The target is a sporulation protein from Eubacteriales: MKKKEQWRENLVEALEIPRDLALKESVFTVTGKSQIQIGNYRSILRYEPQELIILTFSGKLVVHGKGLKILWYTPEEMQIEGILSEIILER

The starting antibody Fv, with heavy (HC) and light (LC) chains each numbered sequentially: VH: EVQLVESGAEVKKPGSSVKVSCKASGDTFNRYAYSWVRQAPGQGLEWMGGIDLIVRFTNYAQKFQGRVTITADESTSTAYMELSSLRSEDTAVYYCARRDYTPDKRKGKKKADEVWGQGTTVTVSS VL: QSALTQPASVSGSLGQSVTISCTGSSSDIGDLVSISWYQQHPGKAPNLMIYDSTRASGVSNRFSGSKSGNTASLTISGLQAEDEADYYCSSNPLFLPEVFGGGTKLTVL

A model of the two together, with the target as the first chain:
């Protein structure tokens, strides 16, 4: 079954890189099942241990999991850690 | 260097509300987080809540949930804290503070400065 | 009662060192939670001294902060008369309610 690998490939494709930064698009880097770094975010819409919602330039990043925490942030980027269950890109 | 100037002292009756302002001098008001901390006479420091203008998120201490409202006006570079249903136990000095540090797990990125307002004395008496 | 426990008072002689402790639960003071230390003289606003182990601008290197397990410590060496003040620890988890310790009165003998 290739749906799981295609989901990973779609997720990697959503992490497009330096040109998106020049155009002020939001960029996500997911490391393993535990870390997300977000570039060019706009705001936090929801912050709970099981659900984190970040407003982006293209919509929302919705993260489901356990023990979700923002470890650090700057005006331009933030680092999220926790047990990641699901990552949804909504419009 | 930025300064935080709070509104003047207030005398209030029980059951009323108070709204304390905290005006920031300098630039980039919306690049910081602002906290409200109070101190009753002879007592310790008590965090009430804060507003983070970088991520546009407001959070409150559970003790004050439902009675406190924290807002900010970017056009006047002013943060506000409103406390309703005042009681005599709310008599305190109310401070605003601006955080100049990144809360941190990347040690090379830390900045460890804060700016505090002068405090606003609120007296609640009948 | 405060979720962060500090001794009510400590004392030390001029030139000596003192350590002020701050103890709490793992959620309030554990490895991933930053701890700040504040100094407050009578009638003045609190002044940030230490964020984790980083000294605030203008703070003497006589002040240092450390944390081990669920205990944070502020150490003041070479005590001077102006160090006599109240000291507060504070738990600073991002976007969660902040917590202050009950405060410690330092007397310089």
């Amino acid at each position: 079954m290739k749906k799981k690998e295609q989901w990973r490939e779609n997720l990697v494709e959503a992490l497009e890189i330096p040109r998106d930064l020049a155009l002020k698009e939001s960029v996500f880097t997911v490391t393993g099942k535990s870390q997300i770094q977000i570039g060019n975010y706009r705001s936090i819409l929801r912050y709970e241990p099981q659900e984190l919602i970040i407003l982006t330039f293209s919509g929302k990043l919705v993260v489901h999991g356990k023990g979700l925490k923002i470890l650090w942030y700057t005006p331009e980027e933030m680092q999220i850690e926790g047990i990641l269950s699901e990552i949804i890109l909504e419009r | 260097e930025v300064q935080l100037v709070e509104s003047g002292a207030e005398v209030k009756k029980p059951g009323s509300s108070v709204k304390v302002s905290c005006k920031a001098s300098g630039d980039t008001f919306n690049r910081y987080a602002y906290s409200w901390v109070r101190q009753a006479p002879g007592q310790g420091l008590e965090w009430m809540g804060g507003i983070d203008l970088i991520v546009r998120f407001t959070n409150y201490a559970q003790k004050f949930q439902g009675r406190v409202t924290i807002t900010a006006d970017e056009s006047t570079s002013t943060a506000y804290m409103e406390l309703s249903s005042l009681r005599s136990e709310d008599t305190a000095v109310y401070y605003c503070a601006r955080r100049d540090y990144t809360p941190d797990k990347r040690k090379g990125k830390k900045k460890a400065d804060e700016v505090w307002g002068q405090g606003t004395t609120v007296t609640v008496s009948s | 009662q405060s979720a962060l426990t500090q001794p009510a008072s400590v004392s030390g002689s001029l030139g000596q060192s003192v350590t002020i402790s701050c103890t709490g639960s793992s959620s309030d003071i554990g490895d991933l939670v930053s701890i700040s230390w504040y100094q407050q003289h009578p009638g003045k606003a609190p002044n940030l001294m230490i964020y984790d182990s980083t000294r605030a601008s203008g703070v003497s290197n006589r002040f240092s902060g450390s944390k081990s397990g669920n205990t944070a410590s502020l150490t003041i060496s070479g005590l001077q008369a102006e160090d006599e003040a109240d000291y507060y620890c504070s738990s600073n988890p991002l976007f969660l309610p902040e917590v202050f310790g009950g405060g410690t009165k330092l007397t310089v003998l």

All structures and binding outcomes here are computational predictions, and none has been measured.

## Candidate 1

Would ordering HC V55P+P103Y with LC T54K+F95L give a better binder than the starting design, our first reference?

Result: No, a far worse one is predicted. The variant cannot be placed reliably on the target. HC V55 normally hydrogen-bonds backbone to backbone with target I44, a pairing that proline, lacking an amide hydrogen, may disrupt.

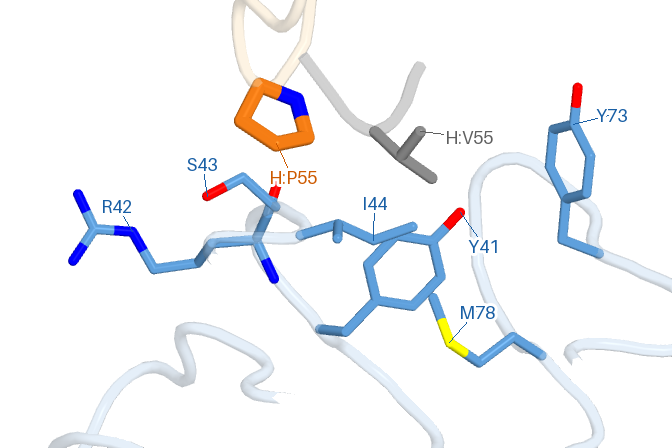
HC V55P overlaid on the reference pose near target Y41, I44 and Y73, with the old side chain gray, the new orange and the target blue. Throughout, dashed lines are the polar contacts of just the one model drawn; the text goes by what most predictions agree on, which may be fewer bonds.

## Candidate 2

Give a verdict on HC R99S: tighter, looser, or same binding?

Result: Far tighter, as modelled, making this the reference. The CDR-H3 arginine only grazes target Y73, and serine makes no lasting contact, but HC K105 now rests against target W72. Removing a bulky, charged side chain may let the loop settle better.

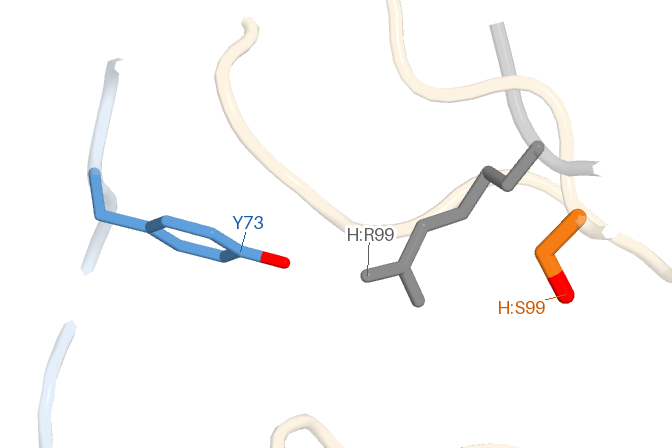
HC R99S beside target Y73.

## Candidate 3

With HC R31N+D52F+V55T+F57I, is binding tightened or loosened?

Result: Greatly loosened, by the look of the prediction. No dependable pose emerges. In the reference, HC R31 touches target P75, HC D52 hydrogen-bonds to target Y73, and HC V55 and F57 cover target I44. With all four changed, none can be singled out.

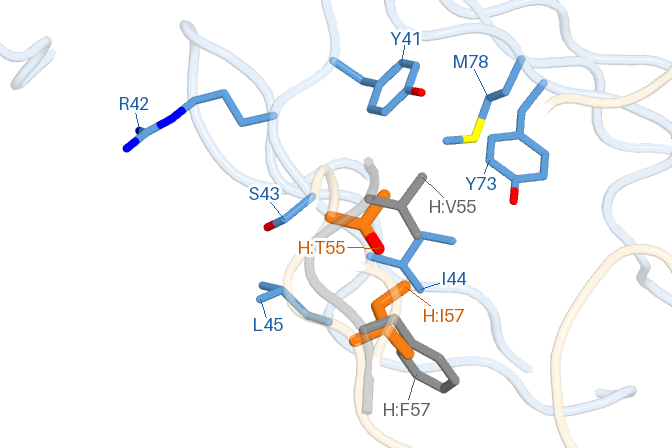
HC V55T+F57I overlaid on the reference pose near target Y41, I44 and Y73.

## Candidate 4

Would ordering HC V55Y+K105W improve on the reference?

Result: No, expect a far worse binder. Its placement is uncertain. Tyrosine may be too large for valine's spot among target Y41, I44 and Y73, and tryptophan cannot reproduce the lysine's salt bridge to target E77.

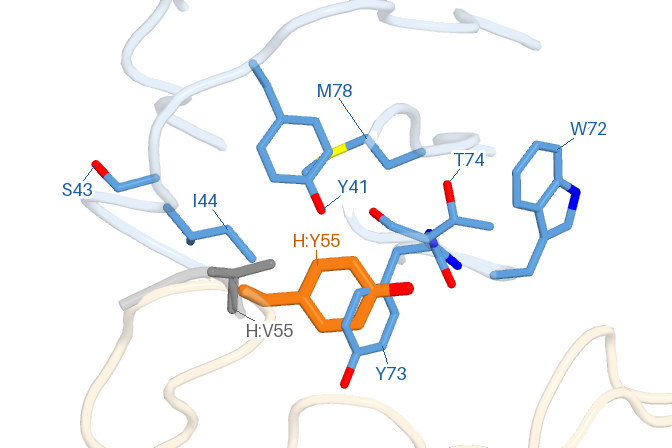
HC V55Y overlaid on the reference pose among target Y41, I44 and Y73.

## Candidate 5

What is the verdict on HC V55I+F57Y+G108L with LC L94I: tighter, looser, or the same?

Result: Far looser, in the prediction. The original residues meet target Y41, I44, Y47 and Y73, with the glycine skimming target W72. All three HC replacements add bulk, so crowding is plausible, but there is no trustworthy pose to confirm it.

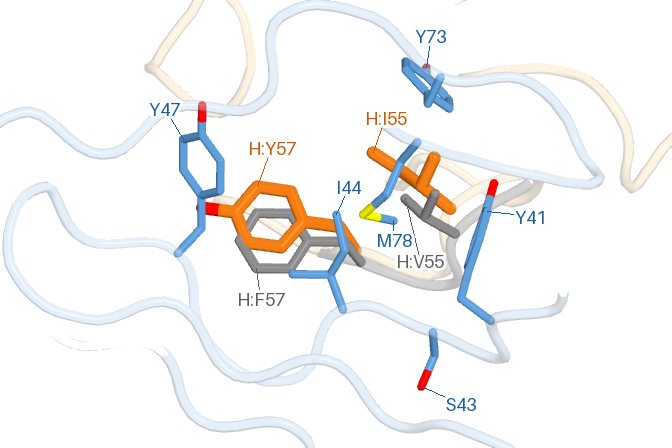
HC V55I+F57Y overlaid on the reference pose near target I44, Y47 and Y73.

## Candidate 6

Does LC F95Y tighten or loosen binding?

Result: It loosens predicted binding greatly. This CDR-L3 ring still lies against target I44, Y47, I70 and Y73, and even adds a hydrogen bond to the last, while HC D52 loses its packing there. Burying a hydroxyl in this largely nonpolar patch may cost more than the bond repays.

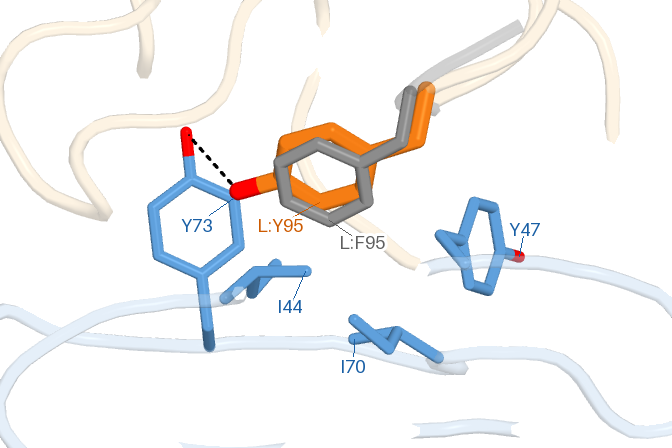
LC F95Y among target I44, Y47, I70 and Y73.

## Candidate 7

Would HC D104N with LC L32D be a better binder to order?

Result: Yes, it is predicted to be better and becomes the reference. In CDR-L1, a leucine that hardly reaches target K69 gives way to an aspartate that forms a salt bridge with it. HC N104 merely brushes target W72, so the charge pair is the likelier contributor, though neither replacement is tested alone.

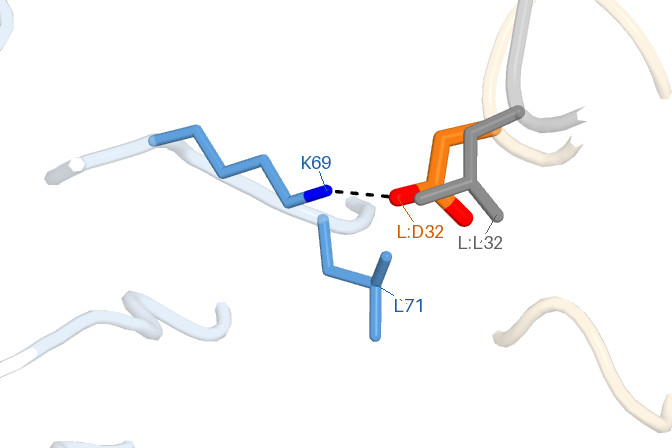
LC L32D near target K69 and L71.

## Candidate 8

Tighter, looser, or the same: how does HC I54M+V55N+R56T with LC D32N bind?

Result: Far looser, by computation. No reliable pose is found. The CDR-H2 replacements alter a stretch covering target Y41, S43, I44, Y73 and P75, and polar asparagine probably suits valine's site poorly. LC N32 also lacks the charge that pairs with target K69.

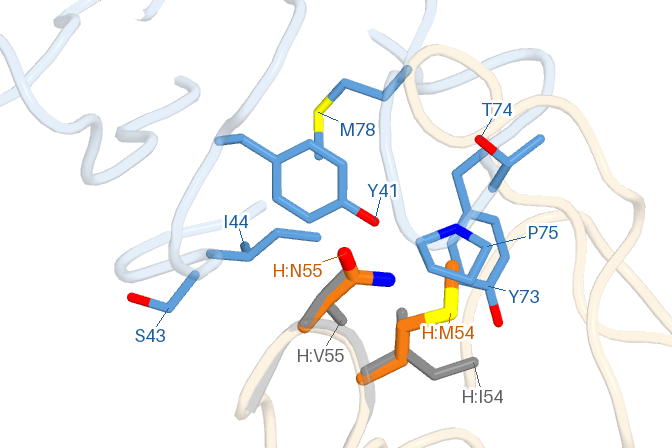
HC I54M+V55N overlaid on the reference pose near target I44, Y73 and P75.

## Candidate 9

With HC R31L+D52N+Y101P and LC D32S, is binding tightened or loosened?

Result: Loosened, judging by the model. The salt bridge to target K69 disappears, as does LC L96's contact with target Y47. HC N52 still hydrogen-bonds to target Y73 but stops packing against it. These losses apparently outweigh HC L31's closer contact with target P75 and new contacts to target Y73, including a backbone hydrogen bond from HC P101.

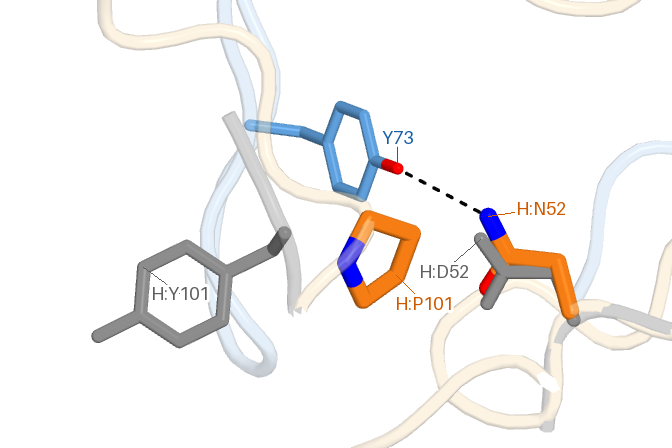
HC D52N+Y101P beside target Y73, with the reference binder overlaid on the new pose.

## Candidate 10

Would ordering HC D52S+Y101L+K111N with LC D32E give a better binder?

Result: No, a far worse one is expected. HC S52 and L101 scarcely reach target Y73, giving up a hydrogen bond and packing. LC E32 keeps the charge yet loses the salt bridge to target K69, suggesting that length matters too. HC position 111 stays out of contact.

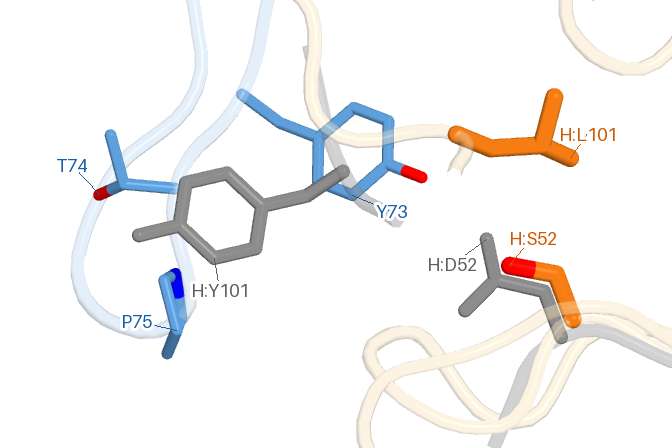
HC D52S+Y101L near target Y73, T74 and P75.

## Candidate 11

Give a verdict on HC V55L+F57Y+Y101T+T102A: tighter, looser, or same binding?

Result: Looser, as predicted. Both CDR-H2 replacements keep their target partners, and packing against target Y73 passes from HC position 101 to 102. The contacts do not clearly explain the decline.

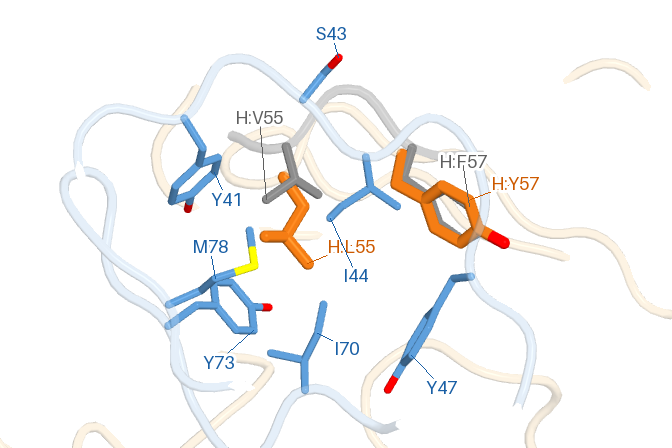
HC V55L+F57Y near target Y41, I44, Y47 and Y73.

## Candidate 12

Is binding tightened or loosened by HC D52V with LC L96I?

Result: Much loosened, according to the model. LC I96 maintains contact with target Y47, whereas HC V52 has no polar group to bond with target Y73 and only grazes it. That loss is the more likely cause.

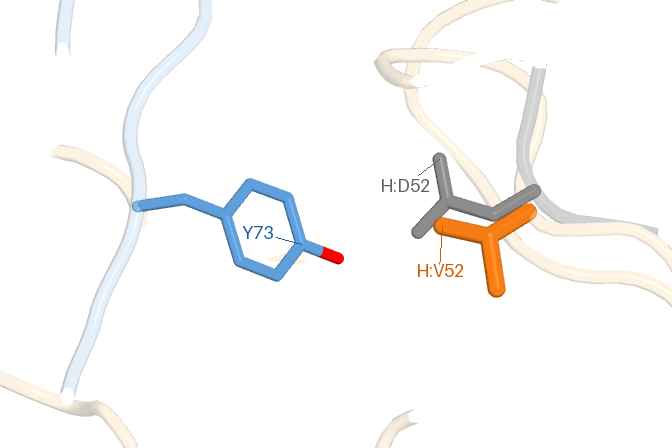
HC D52V beside target Y73.

## Candidate 13

Would ordering HC Y101P+P103Y+N104D with LC F95L improve on the reference?

Result: Yes, a better binder is predicted, and it becomes the reference. Where proline made only glancing contact, HC Y103 lies against target W72 and T74 and forms a backbone-to-backbone hydrogen bond with target Y73. HC P101 retains contact with that tyrosine, and HC T102 gains it, along with target T74.

This closer fit along the target strand plausibly outweighs the packing lost between LC position 95 and target I44, HC D52 and target Y73, and HC I54 and target P75. HC position 104 returns to aspartate, without lasting contact.

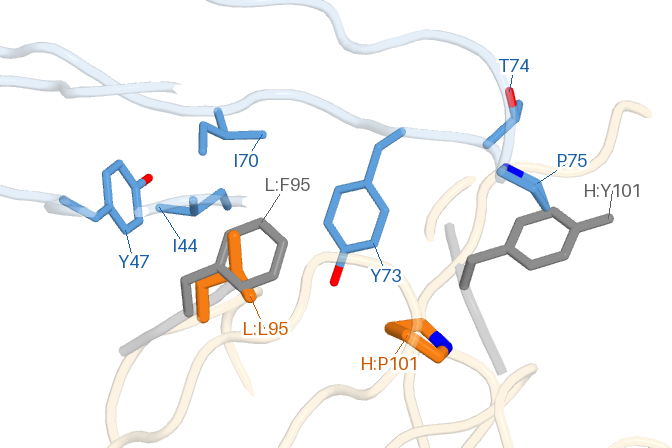
LC F95L and HC Y101P near target I44, Y47, I70 and Y73.

## Candidate 14

What is the verdict on HC V55P+P101I: tighter, looser, or the same?

Result: Far looser, as computed. HC I101 still meets target Y73, but HC P55 loses the backbone hydrogen bond to target I44, and HC F57 leaves target Y47. Gains elsewhere, including a salt bridge from HC R31 to target E76, do not compensate, suggesting that the backbone pairing matters.

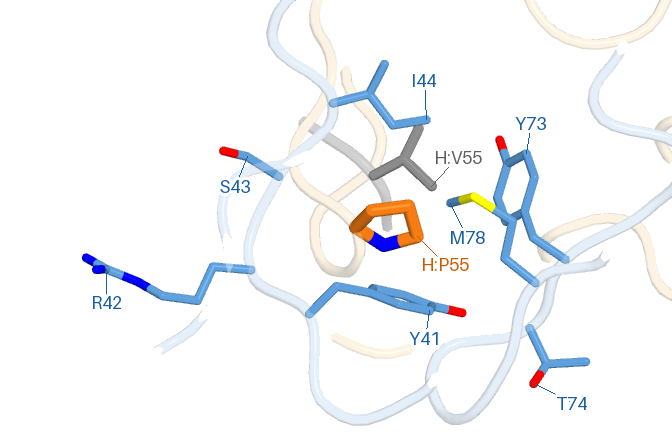
HC V55P near target Y41, S43, I44 and Y73.

## Candidate 15

With HC D52F and LC L94Y, is binding tightened or loosened?

Result: Loosened, the prediction suggests. LC Y94 spreads across target L71, W72 and Y73 and hydrogen-bonds to the backbone of the last. However, HC F52 forfeits the aspartate's hydrogen bond to target Y73, and CDR-H3 loses some packing against target W72 and T74, which may outweigh the gains.

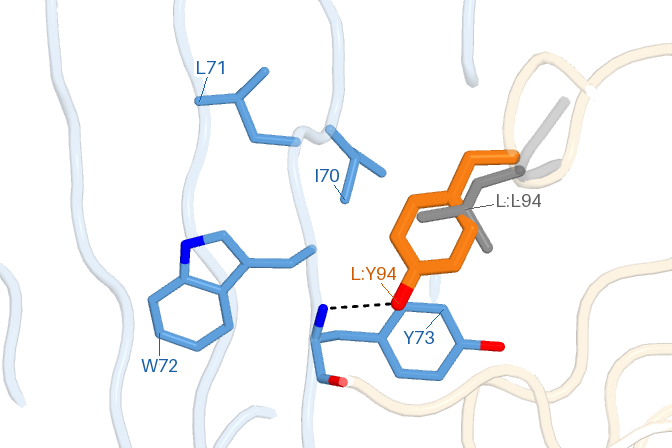
LC L94Y near target I70, L71, W72 and Y73.

## Candidate 16

Would HC T102S+K111L+D113I with LC L95G be a better binder to order?

Result: No, it is predicted to be far worse. Glycine removes the side chain covering target Y47, I70 and Y73, while HC S102 gives up most of threonine's contact with target Y73, T74 and P75. HC positions 111 and 113 remain out of contact, so lost packing is the likely explanation.

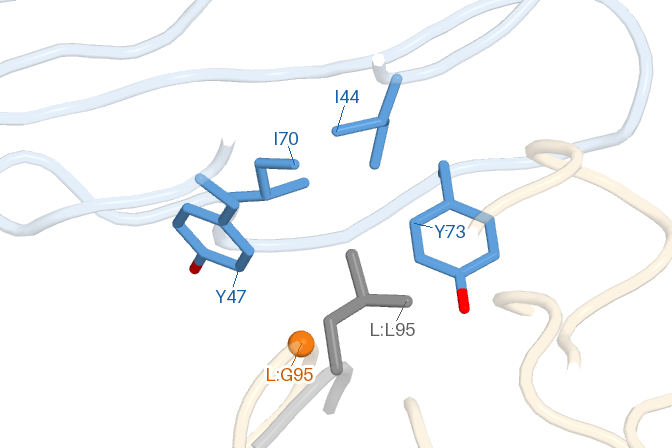
LC L95G near target Y47, I70 and Y73.

## What the target wants

Candidate 13 is the best overall and is predicted to bind far better than the start. It carries HC R99S+Y101P+P103Y and LC L32D+F95L.

Its sequence: VH: EVQLVESGAEVKKPGSSVKVSCKASGDTFNRYAYSWVRQAPGQGLEWMGGIDLIVRFTNYAQKFQGRVTITADESTSTAYMELSSLRSEDTAVYYCARSDPTYDKRKGKKKADEVWGQGTTVTVSS VL: QSALTQPASVSGSLGQSVTISCTGSSSDIGDDVSISWYQQHPGKAPNLMIYDSTRASGVSNRFSGSKSGNTASLTISGLQAEDEADYYCSSNPLLLPEVFGGGTKLTVL

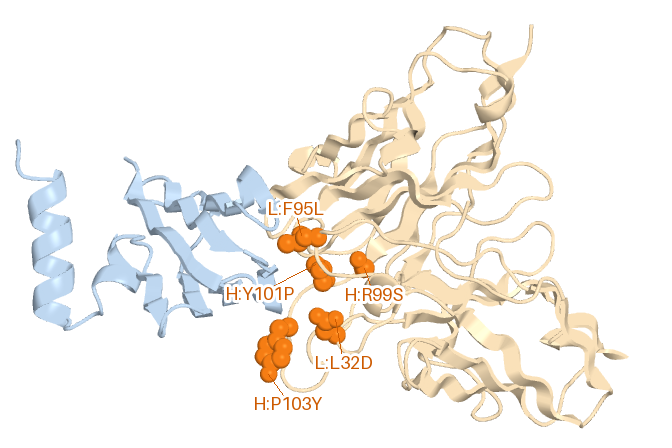
The whole final complex, with the target pale blue, the binder pale orange and side chains that differ from the start as orange spheres.

The predictions favor surrounding target Y73 while pairing with the target backbone there and at I44. In CDR-H2, that means HC D52 for its hydrogen bond, compact HC V55 for packing and backbone pairing, and nonpolar HC I54 and F57 alongside. LC position 95 suits leucine or phenylalanine against target Y47 and I70, and LC position 32 suits aspartate opposite target K69. In CDR-H3, they favor serine over arginine at HC position 99, and HC P101, T102 and Y103 as a group along target W72 to P75.

The predictions argue against tyrosine at LC position 95. On the evidence of combined replacements, they also discourage glycine there, or replacing HC D52, HC V55 or LC D32, even with a close chemical relative.